# Mutating a nanobody against a DUF1064 protein

The target was a DUF1064 domain-containing protein from Alphaproteobacteria, possibly just one domain of it: MTQQRMSAAEYRAGKSKIEKPRKFRNEPIVVDGRRYASKREAAYCEELIQLEKAGRIGGLELQKRFPLLGPTGEVICVYVADAAFFDHEQGRLRVIDVKGAPETEAFKLKRKMMRVLKGIEVEVVR

The starting binder was a 113-residue nanobody: QVQLQESGGGLVQAGGSLRLSCAASGNTFRYYDMGWYRQAPGKEREFVAAITSIGITHYADSVKGRFTISRDNAKNTVYLQMNSLKPEDTAVYYCASIDSNYWGQGTQVTVSS

This is the structural model for those sequences.
Amino acid sequence: MTQQRMSAAEYRAGKSKIEKPRKFRNEPIVVDGRRYASKREAAYCEELIQLEKAGRIGGLELQKRFPLLGPTGEVICVYVADAAFFDHEQGRLRVIDVKGAPETEAFKLKRKMMRVLKGIEVEVVR
Amino acid sequence: QVQLQESGGGLVQAGGSLRLSCAASGNTFRYYDMGWYRQAPGKEREFVAAITSIGITHYADSVKGRFTISRDNAKNTVYLQMNSLKPEDTAVYYCASIDSNYWGQGTQVTVSS
């Protein structure tokens, strides 16, 4: 029974289709069967996998979906982080977006919504 | 991984009250939005209430003023206080970790007329 379950991919496919400028295109890459949108994202996320194996972080989720709710509980949009995990040294959840290009206005808005609506500060890693 | 365990369901007369509880596991509970959904026989599951990590609450129109969602981050628990219950509130109630898309097993609430 698929009771209100939606994958992050289903949300992304239906909600955020943004044509990128040609000079900002990143080459997708596959590492150990995992697909990444760029080499920069792959390098960062593969390091996080090793940190989790070493016990330095916990609960690592890649492409983590964060639904952003409206006043009546409807989903307005979904922010998808490149990674989310609990940092054992800092004692807090960390939410990561890896950017190789300037932030879009849509991303800036979603980052603000994450802070205002959920109390989560998205960390941008370049 | 979040594991969710619901309790507090049962049979109650119309006009009565029930309080549902949902215990969550793990150390990331306080960062995630939590909610309650319900499914009556022959109907699709519907949204009831949600509470964000910072305590902002949301309610379906059909329950506003009668139901109150709350959370206790120290106990990793979400509550649904249901007052002025009506027969149409009869359903299986599910606790959900909205950000993680996990569901509990559900607890039956039956409101007799």

Residues are numbered sequentially along each chain, not by an antibody scheme. The nanobody's CDR1 loop lay against a strand surface that includes the target's F66, F86 and L93. CDR2 met the target's G70–G73 loop and helix residues L117 and K118, while CDR3 reached target K64, P67, K118 and M6.

All structures and binding effects here were computed, not measured, and could be mistaken. Mutations always refer to the binder.

## 1. I54->T + D99->R

I54 in CDR2 rested against the target's L117 and K118. D99 in CDR3 formed a salt bridge with that lysine, touched target F66 and hydrogen-bonded through its backbone to target K64.

On this prediction, the pair would make binding much weaker. No reliable complex emerged. Arginine puts a positive charge where an acid faced K118, a plausible cause, though threonine also gives up hydrophobic surface.

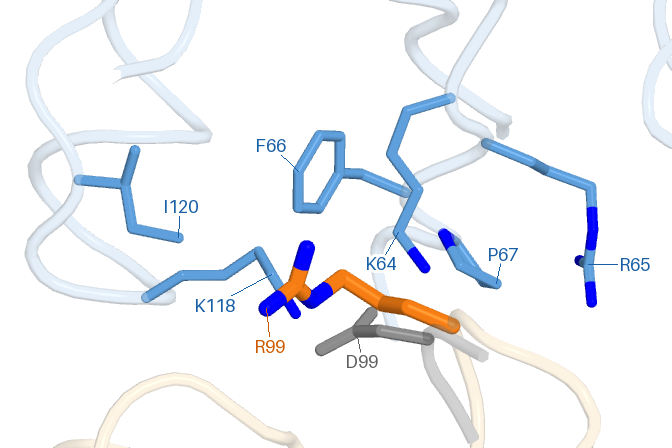
D99->R laid onto the earlier pose, with the old side chain gray, the new one orange and target residues, including K64, F66 and K118, blue. Here and below, any dashes link polar atoms that lie close in one sampled model; the text counts only contacts that most of the models share.

## 2. N27->D + D33->Q

Both positions are in CDR1. N27 touched the target's F86, and D33 made the binder's other salt bridge to K118.

With these mutations present, predicted binding appeared diminished, and the binder's placement was uncertain. Glutamine can hydrogen-bond to lysine but cannot balance its charge, and an aspartate may sit poorly beside an aromatic ring.

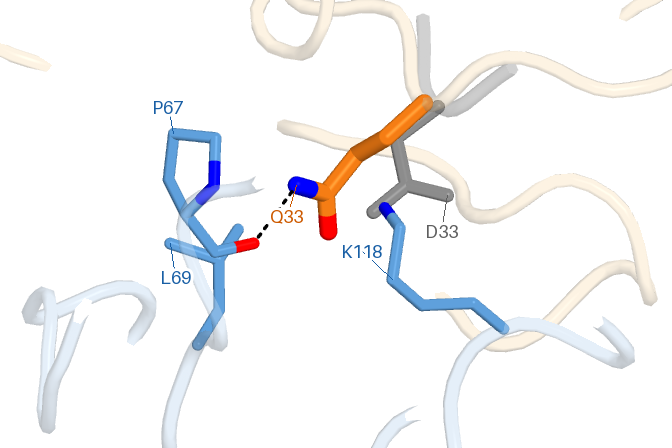
D33->Q with target P67, L69 and K118.

## 3. S53->Y + N101->L

S53 in CDR2 and N101 in CDR3 hydrogen-bonded to the target's backbone, at K118 and M6 respectively.

When it came to this pair, modelled binding got far worse. There was no trustworthy pose to inspect. Tyrosine may be too bulky for the serine's place, and leucine's side chain cannot hydrogen-bond.

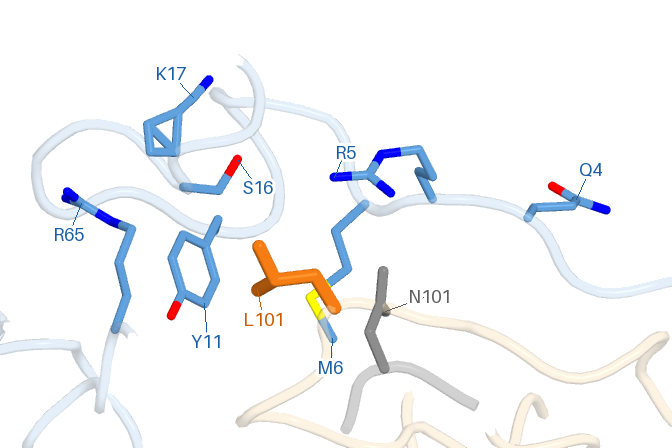
N101->L with target residues including M6, Y11 and R65.

## 4. Y31->E + D33->Q

Y31 in CDR1 lay across the target's F86, R92 and L93, while D33 paired with K118.

Once both mutations were introduced, the predicted interaction weakened sharply, leaving no clear binding geometry. Besides neutralizing position 33 again, this design put a charge against a largely hydrophobic patch, where shedding water is probably costly.

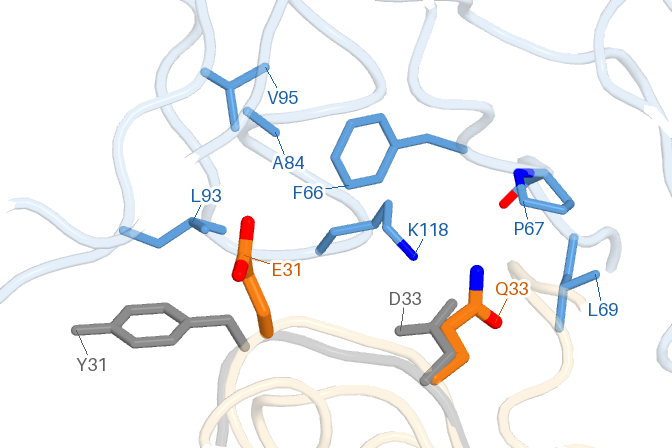
Y31->E + D33->Q laid onto the earlier pose, near target F66, L93 and K118.

## 5. Y31->L + N101->E

These mutations replaced the ring lying on target F86, R92 and L93, and the asparagine bonded to the backbone of target M6.

The prediction had binding much weaker, with no dependable pose. Leucine is hydrophobic but lacks tyrosine's flat face, so greasiness alone may not suffice there. The new charge at 101 could equally be responsible.

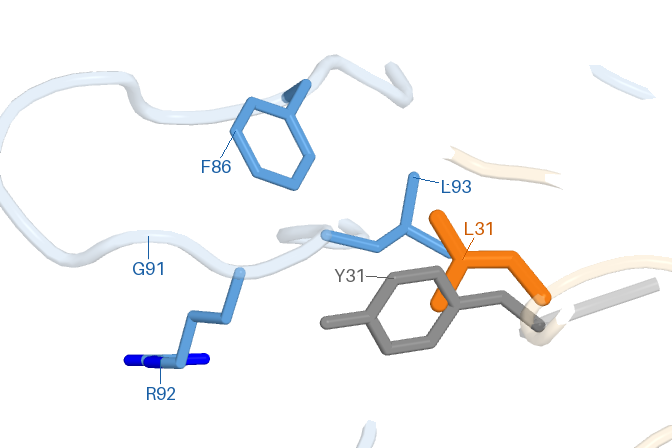
Y31->L laid onto the earlier pose, beside target F86, G91, R92 and L93.

## 6. T28->K + Y32->W

In CDR1, T28 touched the target's F86, and Y32 nestled against its K64, F66 and L93.

In the presence of this pair, computed binding appeared greatly diminished. The complex was too uncertain to read. Tryptophan might overfill the tyrosine's space, and the added lysine brings positive charge toward a site that already has basic residues.

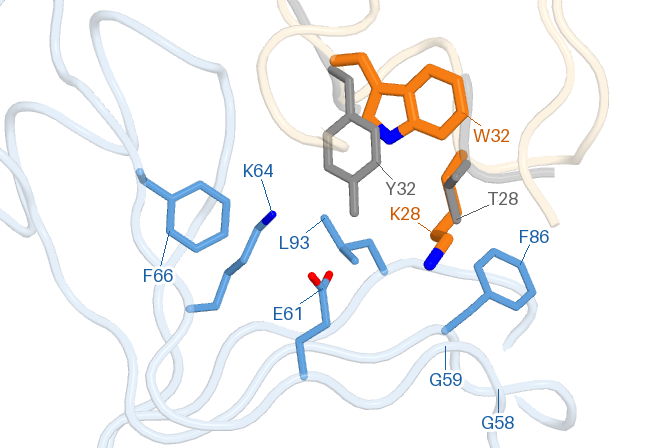
T28->K + Y32->W with target residues including K64, F66, F86 and L93.

## 7. N27->S + T52->Y

N27 contacted the target's F86, whereas T52 in CDR2 only grazed its L117.

For these mutations, predicted binding got worse, and no convincing arrangement was found. A light contact does not guarantee spare room, and tyrosine may have crowded the target's helix. Shortening residue 27 could also have contributed.

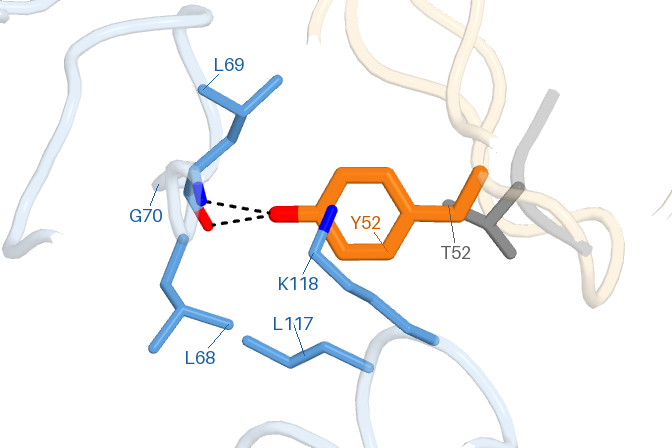
T52->Y with target residues including L69, L117 and K118.

## 8. D33->E + D99->Y

Both aspartates formed salt bridges with the target's K118, and D99 also contacted its K64 and F66.

With both replaced, the modelled interaction weakened severely, and the binder found no settled position. Glutamate keeps its charge while tyrosine swaps a charge for bulk, making position 99 the likelier culprit. The starting nanobody remained the best design so far.

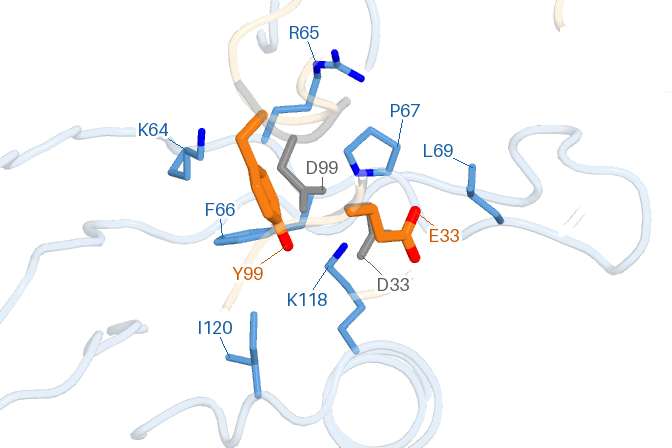
D33->E + D99->Y laid onto the earlier pose, near target K64, F66 and K118.

## 9. D33->E + N101->F

Here the aspartate paired with target K118 was lengthened, and the asparagine bonded to target M6 became aromatic.

On this prediction, the pair would make binding much stronger. E33 kept the salt bridge and reached the target's L69. F101 made a backbone-to-backbone hydrogen bond with target M6 and settled among M6, Y11, R65 and P67. Elsewhere, binder Y31 bonded to the backbone of target G91, and binder T52 met L117 and K118 as I54 left L117.

The ring probably filled a pocket that asparagine left underused, although the credit cannot be divided between the mutations. Both were carried forward into the new best design so far.

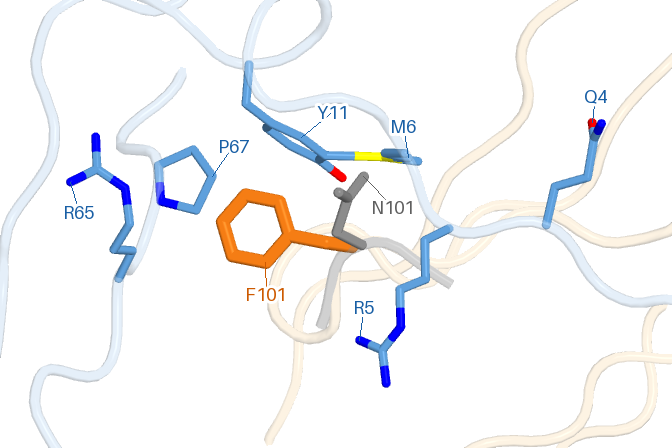
N101->F with target residues including M6, Y11, R65 and P67.

## 10. H58->K + S100->L

In the best design so far, H58 in CDR2 leaned on the target's G70 and P71 and bonded to the G70 backbone. S100 in CDR3 just brushed target K64.

With these mutations present, predicted binding appeared enhanced. K58 lay along target L69, G70 and P71 and hydrogen-bonded to the backbones of L69 and L117. L100 only skimmed target R5, E61 and K64. Binder N27 and T28 left F86, and Y31 lost its bond to G91.

Lysine's long chain and terminal amine suit backbone carbonyls beyond histidine's reach. That seems the likelier source of the gain, though it was not tested alone. Both mutations joined the best design so far.

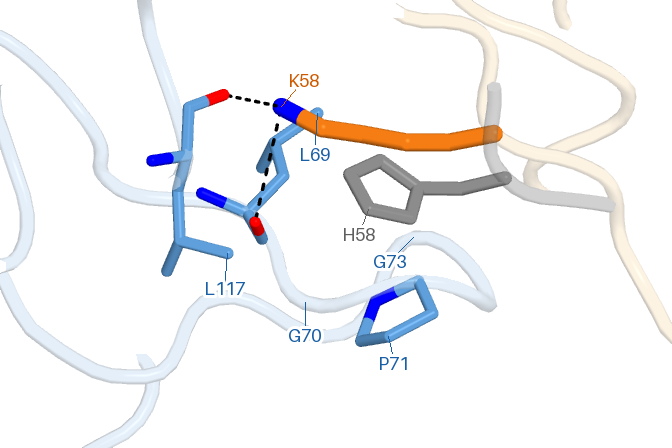
H58->K with target residues including L69, G70, P71 and L117.

## 11. R30->L + K58->M

R30 in CDR1 made only glancing contact with target F86. K58 bonded to the target's backbone at L69 and L117.

When it came to this pair, computed binding got far worse. L30 made no lasting contact, and M58 still touched target L69 and G70 but made neither hydrogen bond. Binder Y59 lost its backbone bond to P71, and I98 and D99 lost packing against P67 and K118 respectively.

Methionine resembles lysine without the amine, which suggests that the amine mattered, although losing R30 may also have hurt.

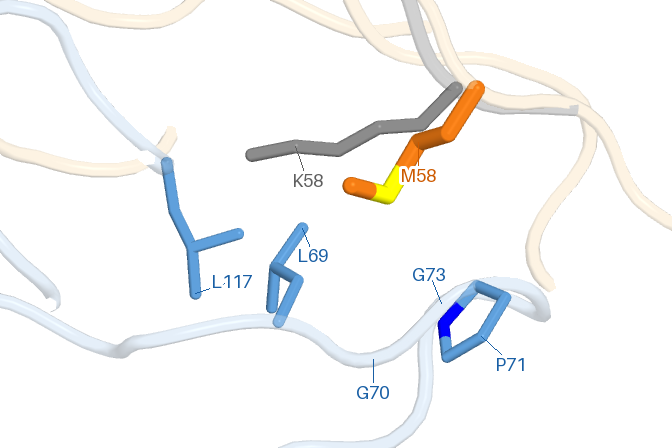
K58->M with target residues including L69, G70, P71 and L117.

## 12. T52->D + F101->M

T52 rested on the target's K118, and F101 occupied the pocket formed by its M6, Y11, R65 and P67.

Once these mutations were introduced, the predicted interaction weakened greatly. D52 touched target L117 and K118 without forming a salt bridge, and M101 had no stable contact. Binder K58 lost its bond to L69, though T28 regained F86. Flexible methionine seems a poor substitute for a rigid ring, and the extra acid may have disturbed CDR2.

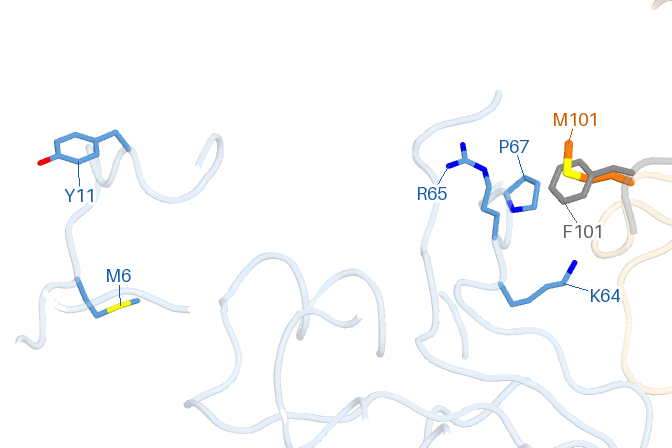
F101->M with target residues including M6, Y11, R65 and P67.

## 13. D99->G + F101->L

Both mutations fell in CDR3, where D99 engaged target K64, F66 and K118, and F101 sat in the pocket by target M6.

The prediction made binding much weaker and gave no credible pose. Glycine removes the acid and loosens the loop, while leucine offers less surface than phenylalanine, so both CDR3 anchors may have been compromised.

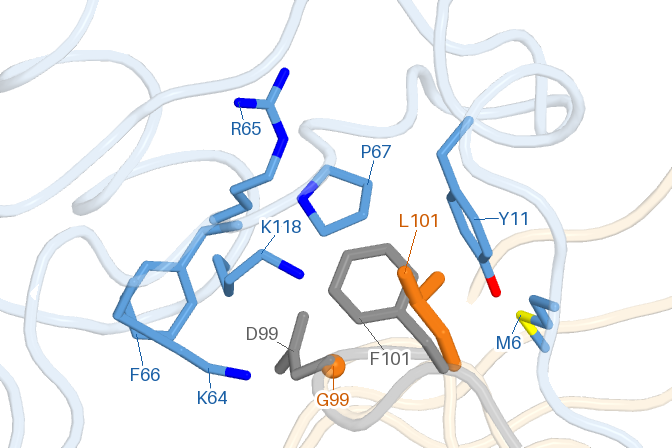
D99->G + F101->L laid onto the earlier pose, near target M6, Y11, F66 and K118.

## 14. E33->D + F101->D

E33, paired with target K118, returned to its original aspartate, and the ring between target M6, Y11, R65 and P67 became an acid.

In the presence of this pair, modelled binding appeared diminished. D33 kept the salt bridge, but D101 held no consistent contact, even with target R65 nearby. Binder K58 lost its bond to L117, and I98 and D99 lost some packing, while T28, Y31 and S53 recovered earlier contacts.

The vacated pocket is the likelier cause. The contacts do not explain why this design suffered less than the one with methionine at 101.

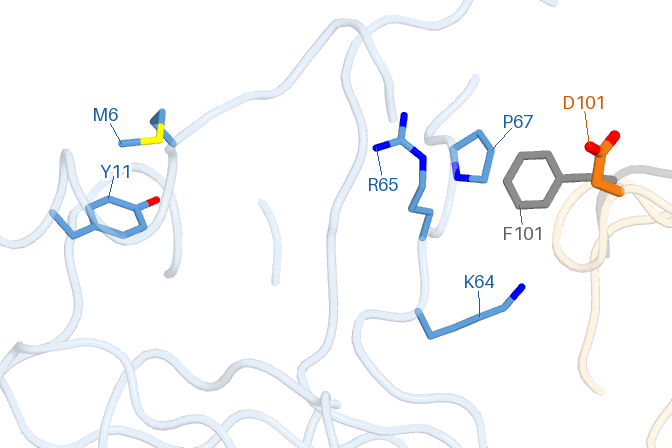
F101->D with target residues including M6, Y11, R65 and P67.

## 15. K58->N + F101->L

K58 linked the backbones of target L69 and L117, and F101 lay against target M6, Y11, R65 and P67.

For this combination, predicted binding got much worse, with no well-defined complex. Asparagine can donate hydrogen bonds but is probably too short to make lysine's, and leucine again replaced the ring.

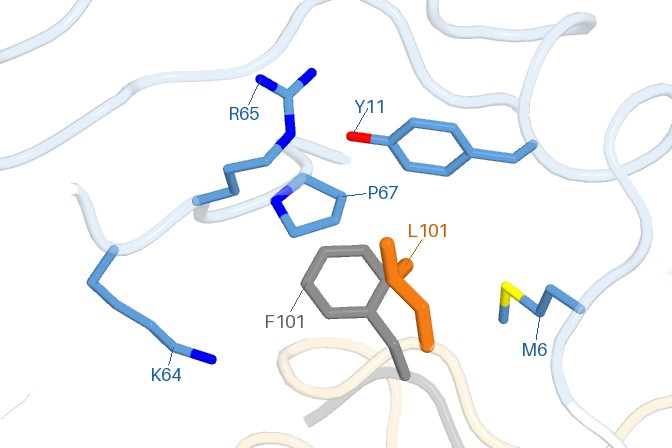
F101->L with target residues including M6, Y11, R65 and P67.

## 16. D99->N + F101->A

D99 supplied a salt bridge to target K118, and F101 filled the space beside target Y11 and P67.

With both mutations introduced, the computed interaction weakened markedly, and the pose was unresolved. Asparagine keeps aspartate's shape without its charge, but this was no clean test of charge, because alanine would also leave the pocket nearly empty.

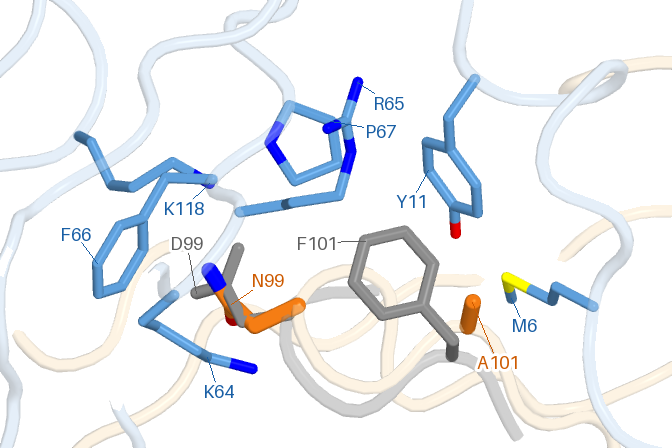
D99->N + F101->A laid onto the earlier pose, near target M6, Y11, F66 and K118.

## 17. E33->M + A96->I

E33 paired with the target's K118, while A96, at the base of CDR3, lightly touched its M6.

On this prediction, the pair would make binding far weaker. No reliable placement emerged. Methionine has roughly glutamate's length but cannot form a salt bridge, and branched isoleucine may have crowded the loop's base.

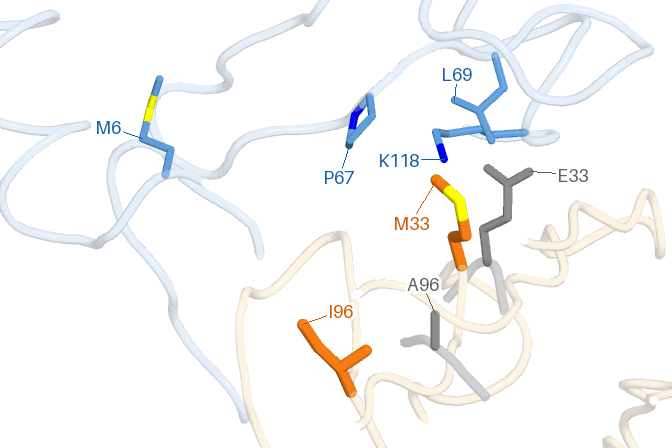
E33->M + A96->I with target M6, P67, L69 and K118.

## What this target wants

The best design overall was design 10, carrying D33->E + H58->K + S100->L + N101->F, and its predicted binding was far better than the starting nanobody's: QVQLQESGGGLVQAGGSLRLSCAASGNTFRYYEMGWYRQAPGKEREFVAAITSIGITKYADSVKGRFTISRDNAKNTVYLQMNSLKPEDTAVYYCASIDLFYWGQGTQVTVSS

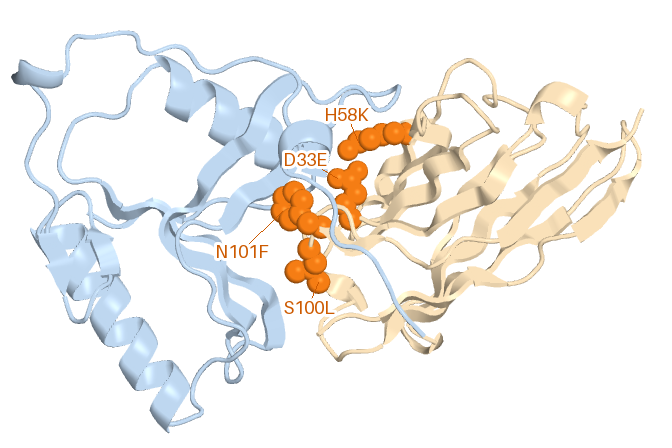
The final complex, with the target pale blue, the binder pale orange and side chains that differ from the start as orange spheres.

In this confidently modelled interface, the predictions favor acids at binder positions 33 and 99, both facing target K118. Either aspartate or glutamate made the bridge from 33, and every design that removed either charge fared worse. They also favor phenylalanine at 101, among target M6, Y11, R65 and P67, and lysine at 58, reaching the backbones of target L69 and L117.

Around these anchors, the models support keeping binder Y31 and Y32 on the target's F66, F86 and L93 surface. Binder Y102 and W103 added packing and hydrogen bonds near the target's N-terminus, but neither was varied, and L100 made little contact.

The predictions argue against neutralizing the acids, putting smaller or charged residues at 101, removing the amine at 58, or adding bulk at 32, 52 or 53. Since mutations always came in pairs, each single-position preference remains an inference.